# Substitutions in a minibinder against PadR

The target is a bacterial transcription regulator PadR N-terminal domain-containing protein.

Target sequence: MPGGPGLRQGRGGGHRKMFFLQSCLLVLLHREPGYGYSLMSGLQEFGFEAGQMDISILYRVLRDLEAAQLVSSAWDENSLGPKRRVYTITALGEAHLADWMQSLRQRRRQIETLETAYDTVTHSD

Starting binder: QSMEELVLEFLKELFEEFIKSGITSGEDVFDLFFEVLENYFETHGMTEEEEDEFFDAMKDPDVQPLFQAIIELLMNQ

A model of the two together, with the target as the first chain:
């Protein structure tokens, strides 16, 4: 069972957290193109509270997704402020996201089974 | 030159670009970070592996407090 790994493995702890973060970013980009701050803000919907996400981690994850061709990017130079790197999900990214969602749904069902087993044994009040 | 020295050099460049930019919004600081970082990596010809080492060096106990202090300074203007 491929438990739903992300693009990066073997870097030590955090594989499950990174896979979830990658999935969240692809969902956000599936809705609309995004850039640094807009993506950081959008991650709050998934429980990444303001100040919890290191901006360097976001940069690294987006670079990994682009290297895997799951997203593409271009500089938007029309802004009066700093130029923005705008990310867009690719067709390959959409296909991978669908597969990742199936893996996450399966994981959710496994966790629900474990929770039910625990509740049956303990009679939690 | 150690990866930690490269990180410190990057942070200096980020601060200099911030001063030149006239940015007054914390949102723009995020975008400036991305722009300066990408340019830094390109200028130094960094591989993906070297970029990962750079990010790991940012979390080093000798560097992390300075990185956070600079980001907080830029965000609070």
């Amino acid at each position: 069972m491929p438990g739903g790994p992300g693009l990066r493995q073997g870097r030590g702890g955090g594989h499950r957290k990174m896979f979830f973060l990658q999935s969240c970013l692809l969902v956000l980009l599936h809705r609309e193109p995004g850039y640094g701050y807009s993506l950081m803000s959008g991650l709050q919907e998934f429980g990444f509270e303001a100040g919890q996400m290191d901006i360097s981690i976001l940069y690294r994850v987006l670079r990994d997704l682009e290297a895997a061709q799951l997203v593409s990017s271009a500089w938007d130079e029309n802004s009066l402020g700093p130029k923005r790197r705008v990310y867009t999900i690719t067709a390959l990214g959409e296909a991978h996201l669908a597969d990742w969602m199936q893996s996450l749904r399966q994981r959710r069902r496994q966790i629900e089974t474990l929770e039910t087993a625990y509740d049956t044994v303990t009679h939690s009040d | 030159q150690s990866m930690e020295e490269l990180v410190l050099e990057f942070l200096k460049e980020l601060f200099e670009e911030f001063i030149k930019s006239g940015i007054t919004s914390g949102e723009d600081v995020f975008d400036l970070f991305f722009e300066v970082l990408e340019n830094y990596f390109e200028t130094h010809g960094m591989t993906e592996e070297e970029e990962d080492e750079f990010f790991d060096a940012m979390k080093d106990p000798d560097v992390q407090p300075l990185f956070q202090a600079i980001i907080e300074l830029l965000m609070n203007q």

Every structure and binding effect described here is inferred by computation rather than observed.

## Mutant 1

Problem: Binder Ile23 touches target Pro82, Glu35 meets target Trp75 and Lys83, and Phe55 lies against target Ser56, Tyr59 and Arg60. Would p.Ile23Tyr + p.Glu35Asp + p.Phe55Met be predicted to bind less well than the starting design?

Solution: No, about as well, so the start remains the current lead. All three positions keep their partners, with Asp35 trading a hydrogen bond to the backbone of target Lys83 for a salt bridge. That continuity probably explains the tie.

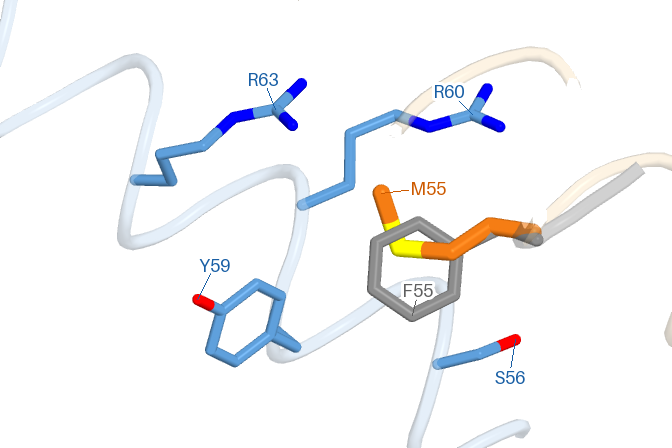
Binder p.Phe55Met, with the old side chain gray, the new one orange, and target Ser56, Tyr59, Arg60 and Arg63 blue. Here and below, any dashes link polar atoms that lie close in one sampled model; a bond that most other predictions lack is treated as absent in the text.

## Mutant 2

Problem: On binder helix 2, Glu27 touches target Tyr37, Phe34 nestles among target Gly36, Ile55, Leu58, Tyr59 and Leu62, and Glu38 pairs with target Arg85. Does p.Glu27Lys + p.Phe34Arg + p.Glu38Ile strengthen predicted binding?

Solution: No, it weakens greatly, and the mutant cannot be placed reliably. Extra positive charge may suit this arginine-rich surface poorly, though no single substitution can be blamed.

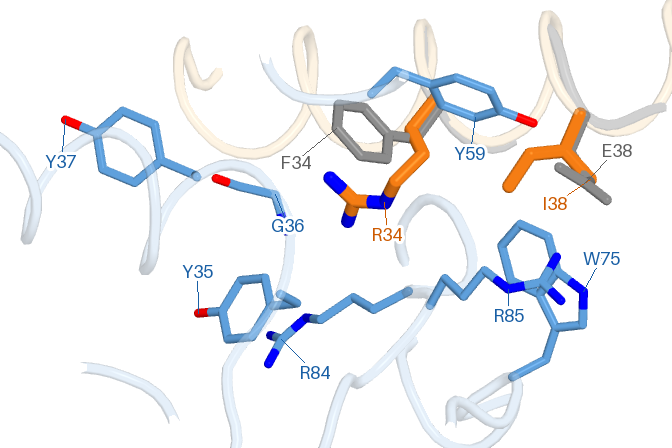
Binder p.Phe34Arg + p.Glu38Ile, overlaid on the earlier pose near target Tyr59, Trp75 and Arg85.

## Mutant 3

Problem: Binder Gly26 and Glu48 lack steady contacts, while Glu38 meets target Tyr59, Trp75 and Arg85. In which direction does p.Gly26Pro + p.Glu38His + p.Glu48Phe shift predicted affinity?

Solution: Sharply upward, making this the current lead. Pro26 reaches target Tyr37, and Phe48 reaches target Ala67. His38 loses the salt bridge to target Arg85 but rests against target Tyr59 and Trp75, keeping a hydrogen bond to the tyrosine. Added nonpolar contact may help, but the credit belongs to the set.

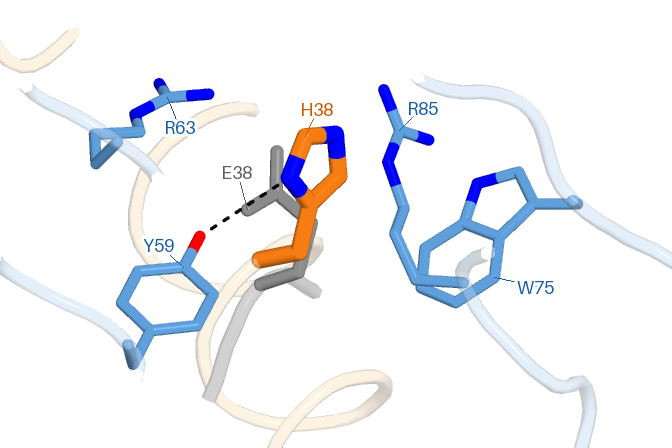
Binder p.Glu38His among target Tyr59, Arg63, Trp75 and Arg85.

## Mutant 4

Problem: Glu51, on binder helix 3, forms a salt bridge with target Arg63. We need predicted binding at least as good as the current lead's. Does p.Glu51Tyr clear that bar?

Solution: No, it falls far short. Tyr51 touches target Tyr59, Arg60 and Arg63, but the salt bridge is gone, as is another between binder Asp56 and target Arg60. Broader contact apparently cannot replace these charge pairs.

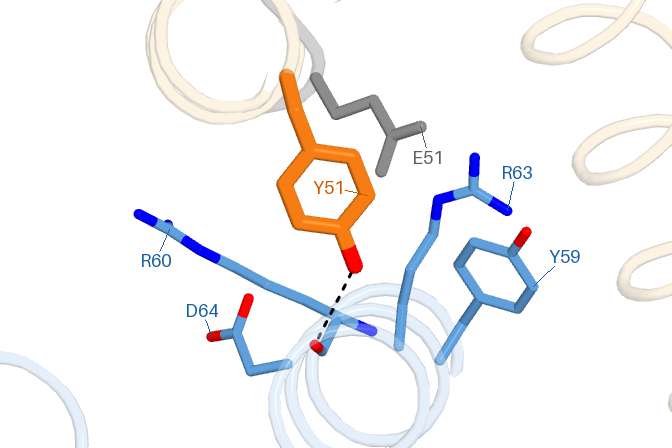
Binder p.Glu51Tyr beside target Tyr59, Arg60, Arg63 and Asp64.

## Mutant 5

Problem: Binder Asn39 grazes target Trp75, Asp52 pairs with target Arg8 and Arg60, and Phe67 rests on target Ser56. Would p.Asn39Asp + p.Asp52Glu + p.Phe67Met be expected to bind less well than the current lead?

Solution: Yes, less well. Glu52 adds a salt bridge to target Arg63, but Asp39 stays marginal and Met67 makes no steady contact. Lost packing around target Ser56 may outweigh the gain.

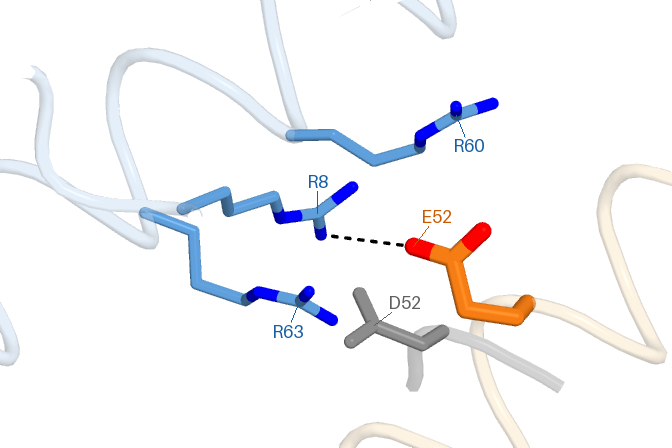
Binder p.Asp52Glu with target Arg8, Arg60 and Arg63.

## Mutant 6

Problem: Leu32, on binder helix 2, leans on target Pro82. Does p.Leu32Glu bring about stronger modelled binding?

Solution: No, it weakens. Glu32 only brushes the proline, and binder Ile23 loses its contact there too. A carboxylate is probably a poor partner for that nonpolar ring.

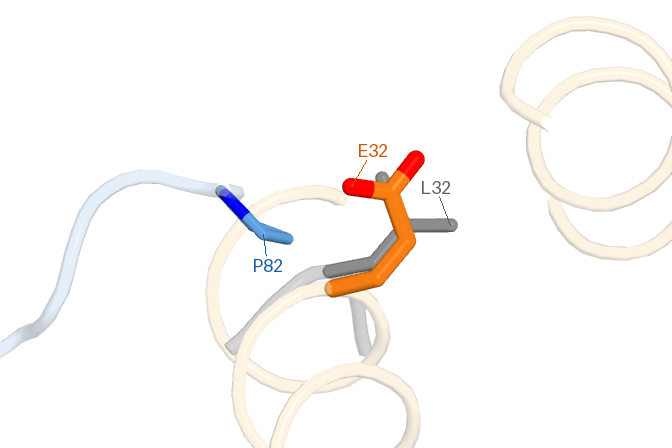
Binder p.Leu32Glu next to target Pro82.

## Mutant 7

Problem: Phe55, on binder helix 3, covers target Ser56, Tyr59 and Arg60. Which way does p.Phe55Ser move predicted affinity?

Solution: Steeply downward. Ser55 scarcely reaches target Ser56 and Arg60. Since methionine keeps the contacts in mutant 1, this position seems to need nonpolar bulk more than an aromatic ring.

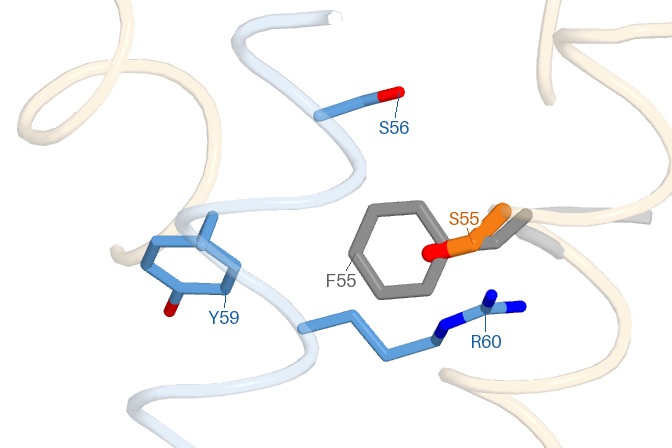
Binder p.Phe55Ser facing target Ser56, Tyr59 and Arg60.

## Mutant 8

Problem: Phe48, on binder helix 3, touches target Ala67. Is p.Phe48Asp predicted at least to match the current lead?

Solution: No, it falls short. Asp48 touches target Arg63 and pairs with target Arg8, while binder Asp52 loses its own bridge to that Arg8. The short acid seems merely to relocate a charge pair while giving up the alanine contact.

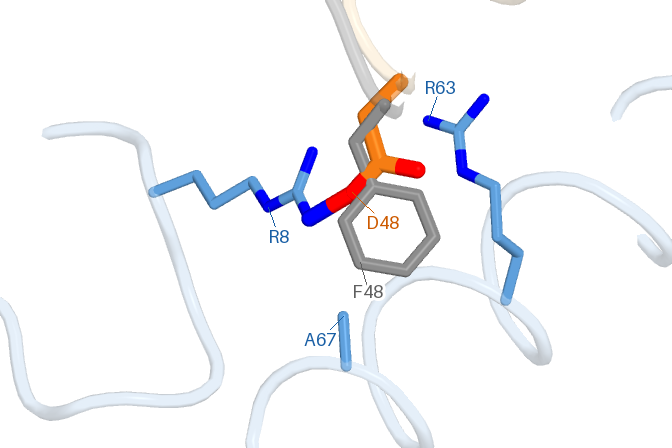
Binder p.Phe48Asp near target Arg8, Arg63 and Ala67.

## Mutant 9

Problem: Phe30, on binder helix 2, sits against target Gly36, Tyr37, Met40 and Ile55. Would p.Phe30Met be predicted to bind less well?

Solution: No, better, and it becomes the current lead. Met30 keeps the same partners, while binder Glu27 gains a hydrogen bond to target Tyr35 and a salt bridge to target Arg84. A flexible side chain may let the helix settle more comfortably.

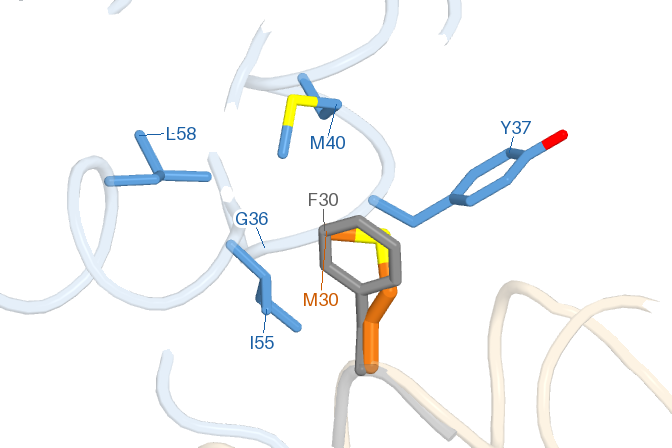
Binder p.Phe30Met among target Gly36, Tyr37, Met40 and Ile55.

## Mutant 10

Problem: Gln68, on binder helix 4, just grazes target Asp54. Does p.Gln68Arg bring about stronger computed binding?

Solution: No, it is about level, and the current lead stays. Arg68 finds no steady partner, so the substitution probably gains and loses little despite the nearby opposite charge.

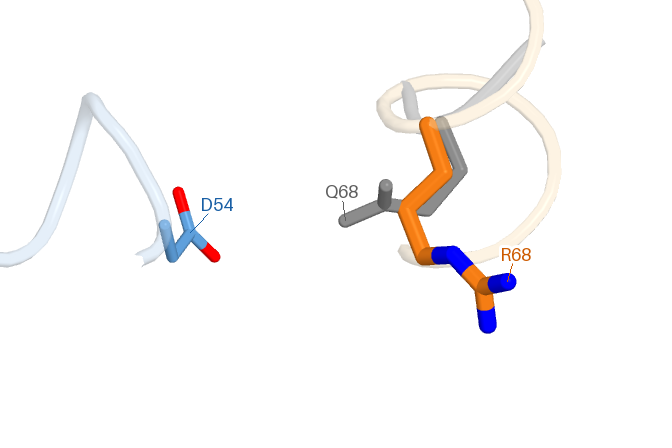
Binder p.Gln68Arg with target Asp54.

## Mutant 11

Problem: Binder Phe34 contacts target Gly36, Ile55, Leu58, Tyr59, Leu62 and Tyr87. In which direction does p.Phe34Glu shift predicted affinity?

Solution: Upward, and this mutant becomes the current lead. Glu34 lies against target Tyr59 and Arg85 and hydrogen-bonds to target Tyr87. Target Tyr59 also gains a hydrogen bond to the backbone of binder Met30. These polar interactions, near a positive charge, plausibly outweigh the lost hydrophobic packing.

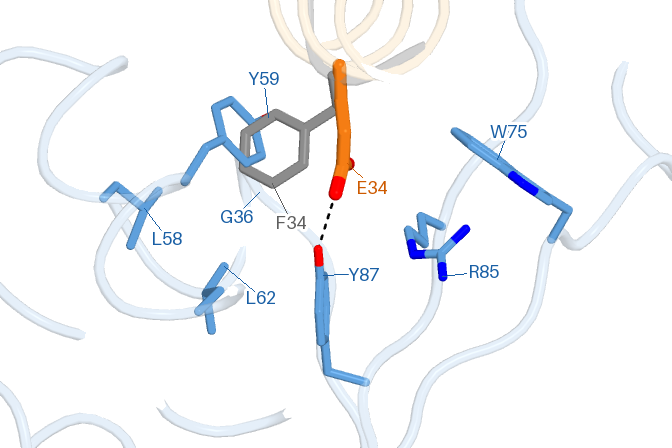
Binder p.Phe34Glu amid target Leu58, Tyr59, Arg85 and Tyr87.

## Mutant 12

Problem: Binder Phe48 now touches target Arg63 and Ala67, its backbone hydrogen-bonding to the arginine. Does p.Phe48Glu clear the bar set by the current lead's predicted binding?

Solution: Yes, it roughly matches it, but is not carried forward. Glu48 only skims both residues, so the contacts do not explain why it is tolerated when aspartate, in an earlier lead, is not.

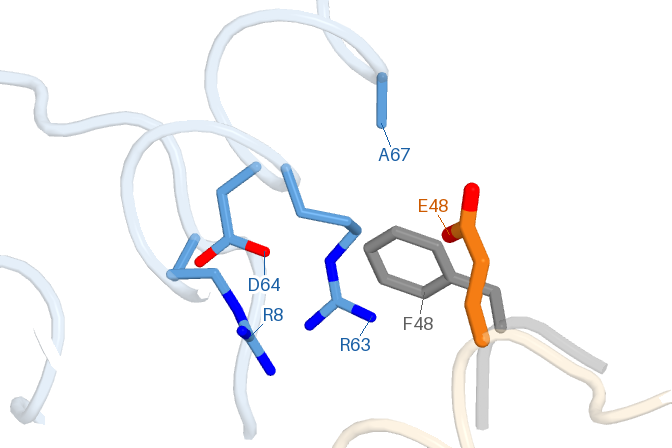
Binder p.Phe48Glu near target Arg8, Arg63, Asp64 and Ala67.

## Mutant 13

Problem: Binder Met30 occupies the patch around target Met40, Asp31 pairs with target Arg84, and Glu35 hydrogen-bonds to the backbone of target Lys83. Would p.Met30Phe + p.Asp31Ala + p.Glu35Leu be expected to bind less well?

Solution: Yes, less well. All three still touch the target, but the salt bridge and hydrogen bond vanish, along with the backbone bond to target Tyr59. Both these losses and the reversal of mutant 9 may contribute.

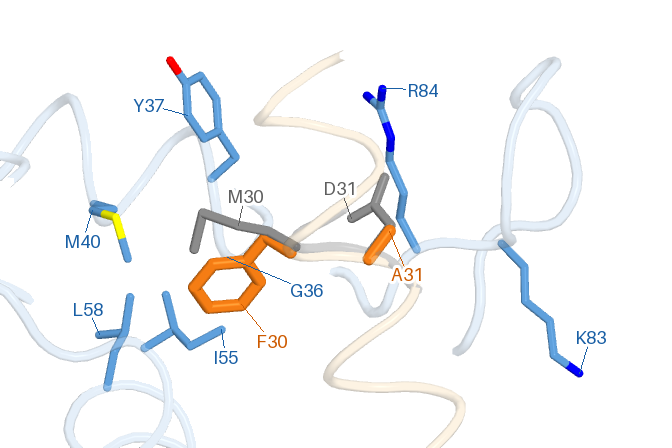
Binder p.Met30Phe + p.Asp31Ala beside target Tyr37, Met40, Ile55 and Arg84.

## Mutant 14

Problem: Binder Leu32 touches target Pro82, Glu34 hydrogen-bonds to target Tyr87, and Phe67 meets target Ser56. Does p.Leu32Phe + p.Glu34Met + p.Phe67Leu strengthen predicted binding?

Solution: No, it weakens greatly, and the binder shifts position. Met34 lies against target Gly36, Ile55 and Tyr59, while Phe32 and Leu67 hold no steady contact. Losing several footholds at once is a likely cause.

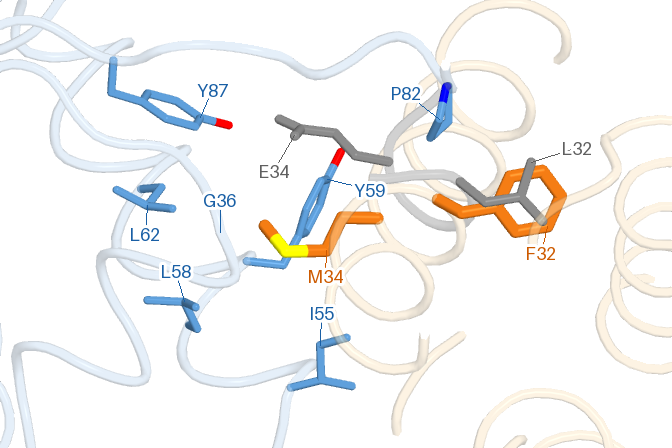
Binder p.Leu32Phe + p.Glu34Met with target Ile55, Tyr59, Pro82 and Tyr87.

## Mutant 15

Problem: Binder Leu32 rests on target Pro82, His38 touches target Trp75 and Arg85, and Gln64 brushes target Asp54. Which way does p.Leu32Phe + p.His38Asp + p.Gln64Ala move predicted affinity?

Solution: Far downward. Phe32 keeps the proline contact, Ala64 has no steady partner, and Asp38 gains salt bridges to target Arg63 and Arg85. Binder Phe48 loses its hold on target Arg63, which may matter, but the contacts do not readily explain so large a drop.

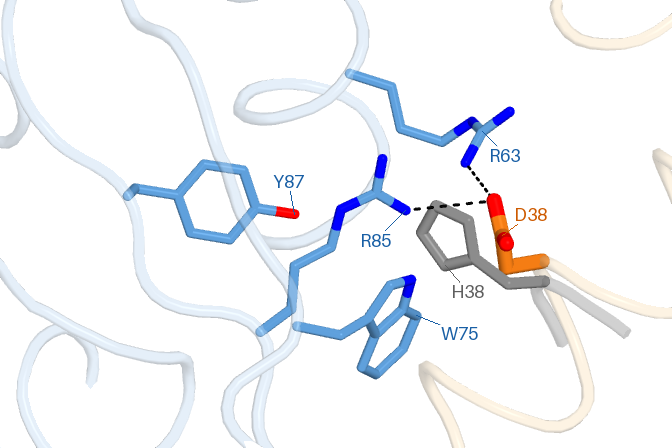
Binder p.His38Asp among target Arg63, Trp75, Arg85 and Tyr87.

## Mutant 16

Problem: Binder Glu51 lies along target Arg63 and forms a salt bridge with it. Is p.Glu51Leu predicted to bind at least as well as the current lead?

Solution: No, it falls short. Leu51 still touches the arginine but cannot pair with its charge. Together with mutant 4, this suggests that the acid itself matters.

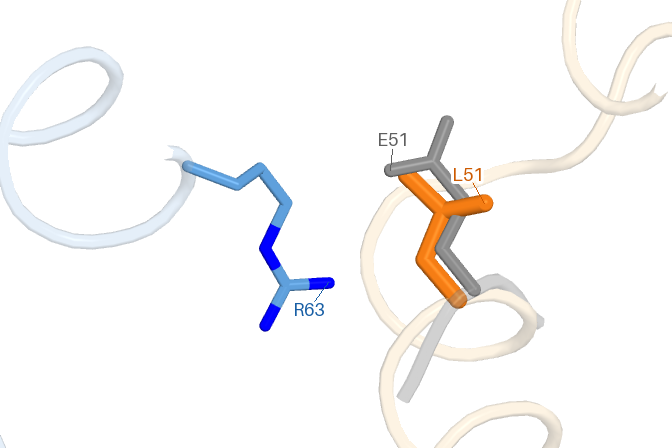
Binder p.Glu51Leu beside target Arg63.

## Mutant 17

Problem: Binder Glu27 hydrogen-bonds to target Tyr35, touches target Tyr37 and pairs with target Arg84. Would p.Glu27Met be predicted to bind less well?

Solution: No, about as well, and the current lead stays. Met27 lies against the same residues, so packing may compensate for the lost polar bonds.

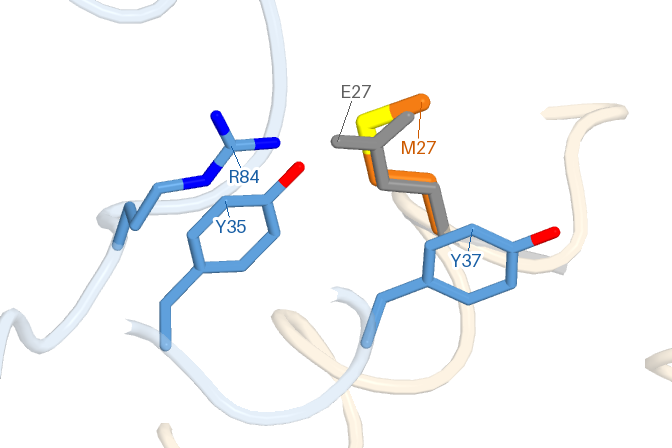
Binder p.Glu27Met with target Tyr35, Tyr37 and Arg84.

## What the target wants

The best design is mutant 11, which carries p.Gly26Pro + p.Phe30Met + p.Phe34Glu + p.Glu38His + p.Glu48Phe and is predicted to bind far better than the start.

Final binder: QSMEELVLEFLKELFEEFIKSGITSPEDVMDLFEEVLHNYFETHGMTFEEEDEFFDAMKDPDVQPLFQAIIELLMNQ

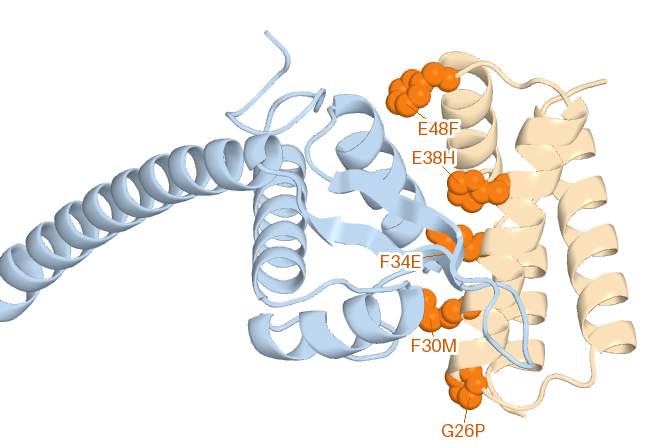
The final complex, with the target pale blue, the binder pale orange and side chains that differ from the start as orange spheres.

The predictions favor an interface carried by binder helices 2 and 3. On helix 2, they prefer flexible methionine at position 30, leucine at 32 against target Pro82, and glutamate at 34 reaching target Tyr87. On helix 3, they favor an acid at 51 for target Arg63 and a large nonpolar side chain at 55. Binder Pro26, His38 and Phe48 help as a group, although glutamate also serves at 48 in the final design. Binder positions 27 and 68 tolerate the alternatives tried.

The predictions argue against an acid at binder position 32, aspartate at 48, an uncharged residue at 51, a small polar one at 55 and, less certainly, added positive charge on helix 2. They also give little reason to pursue new salt bridges at the cost of existing packing.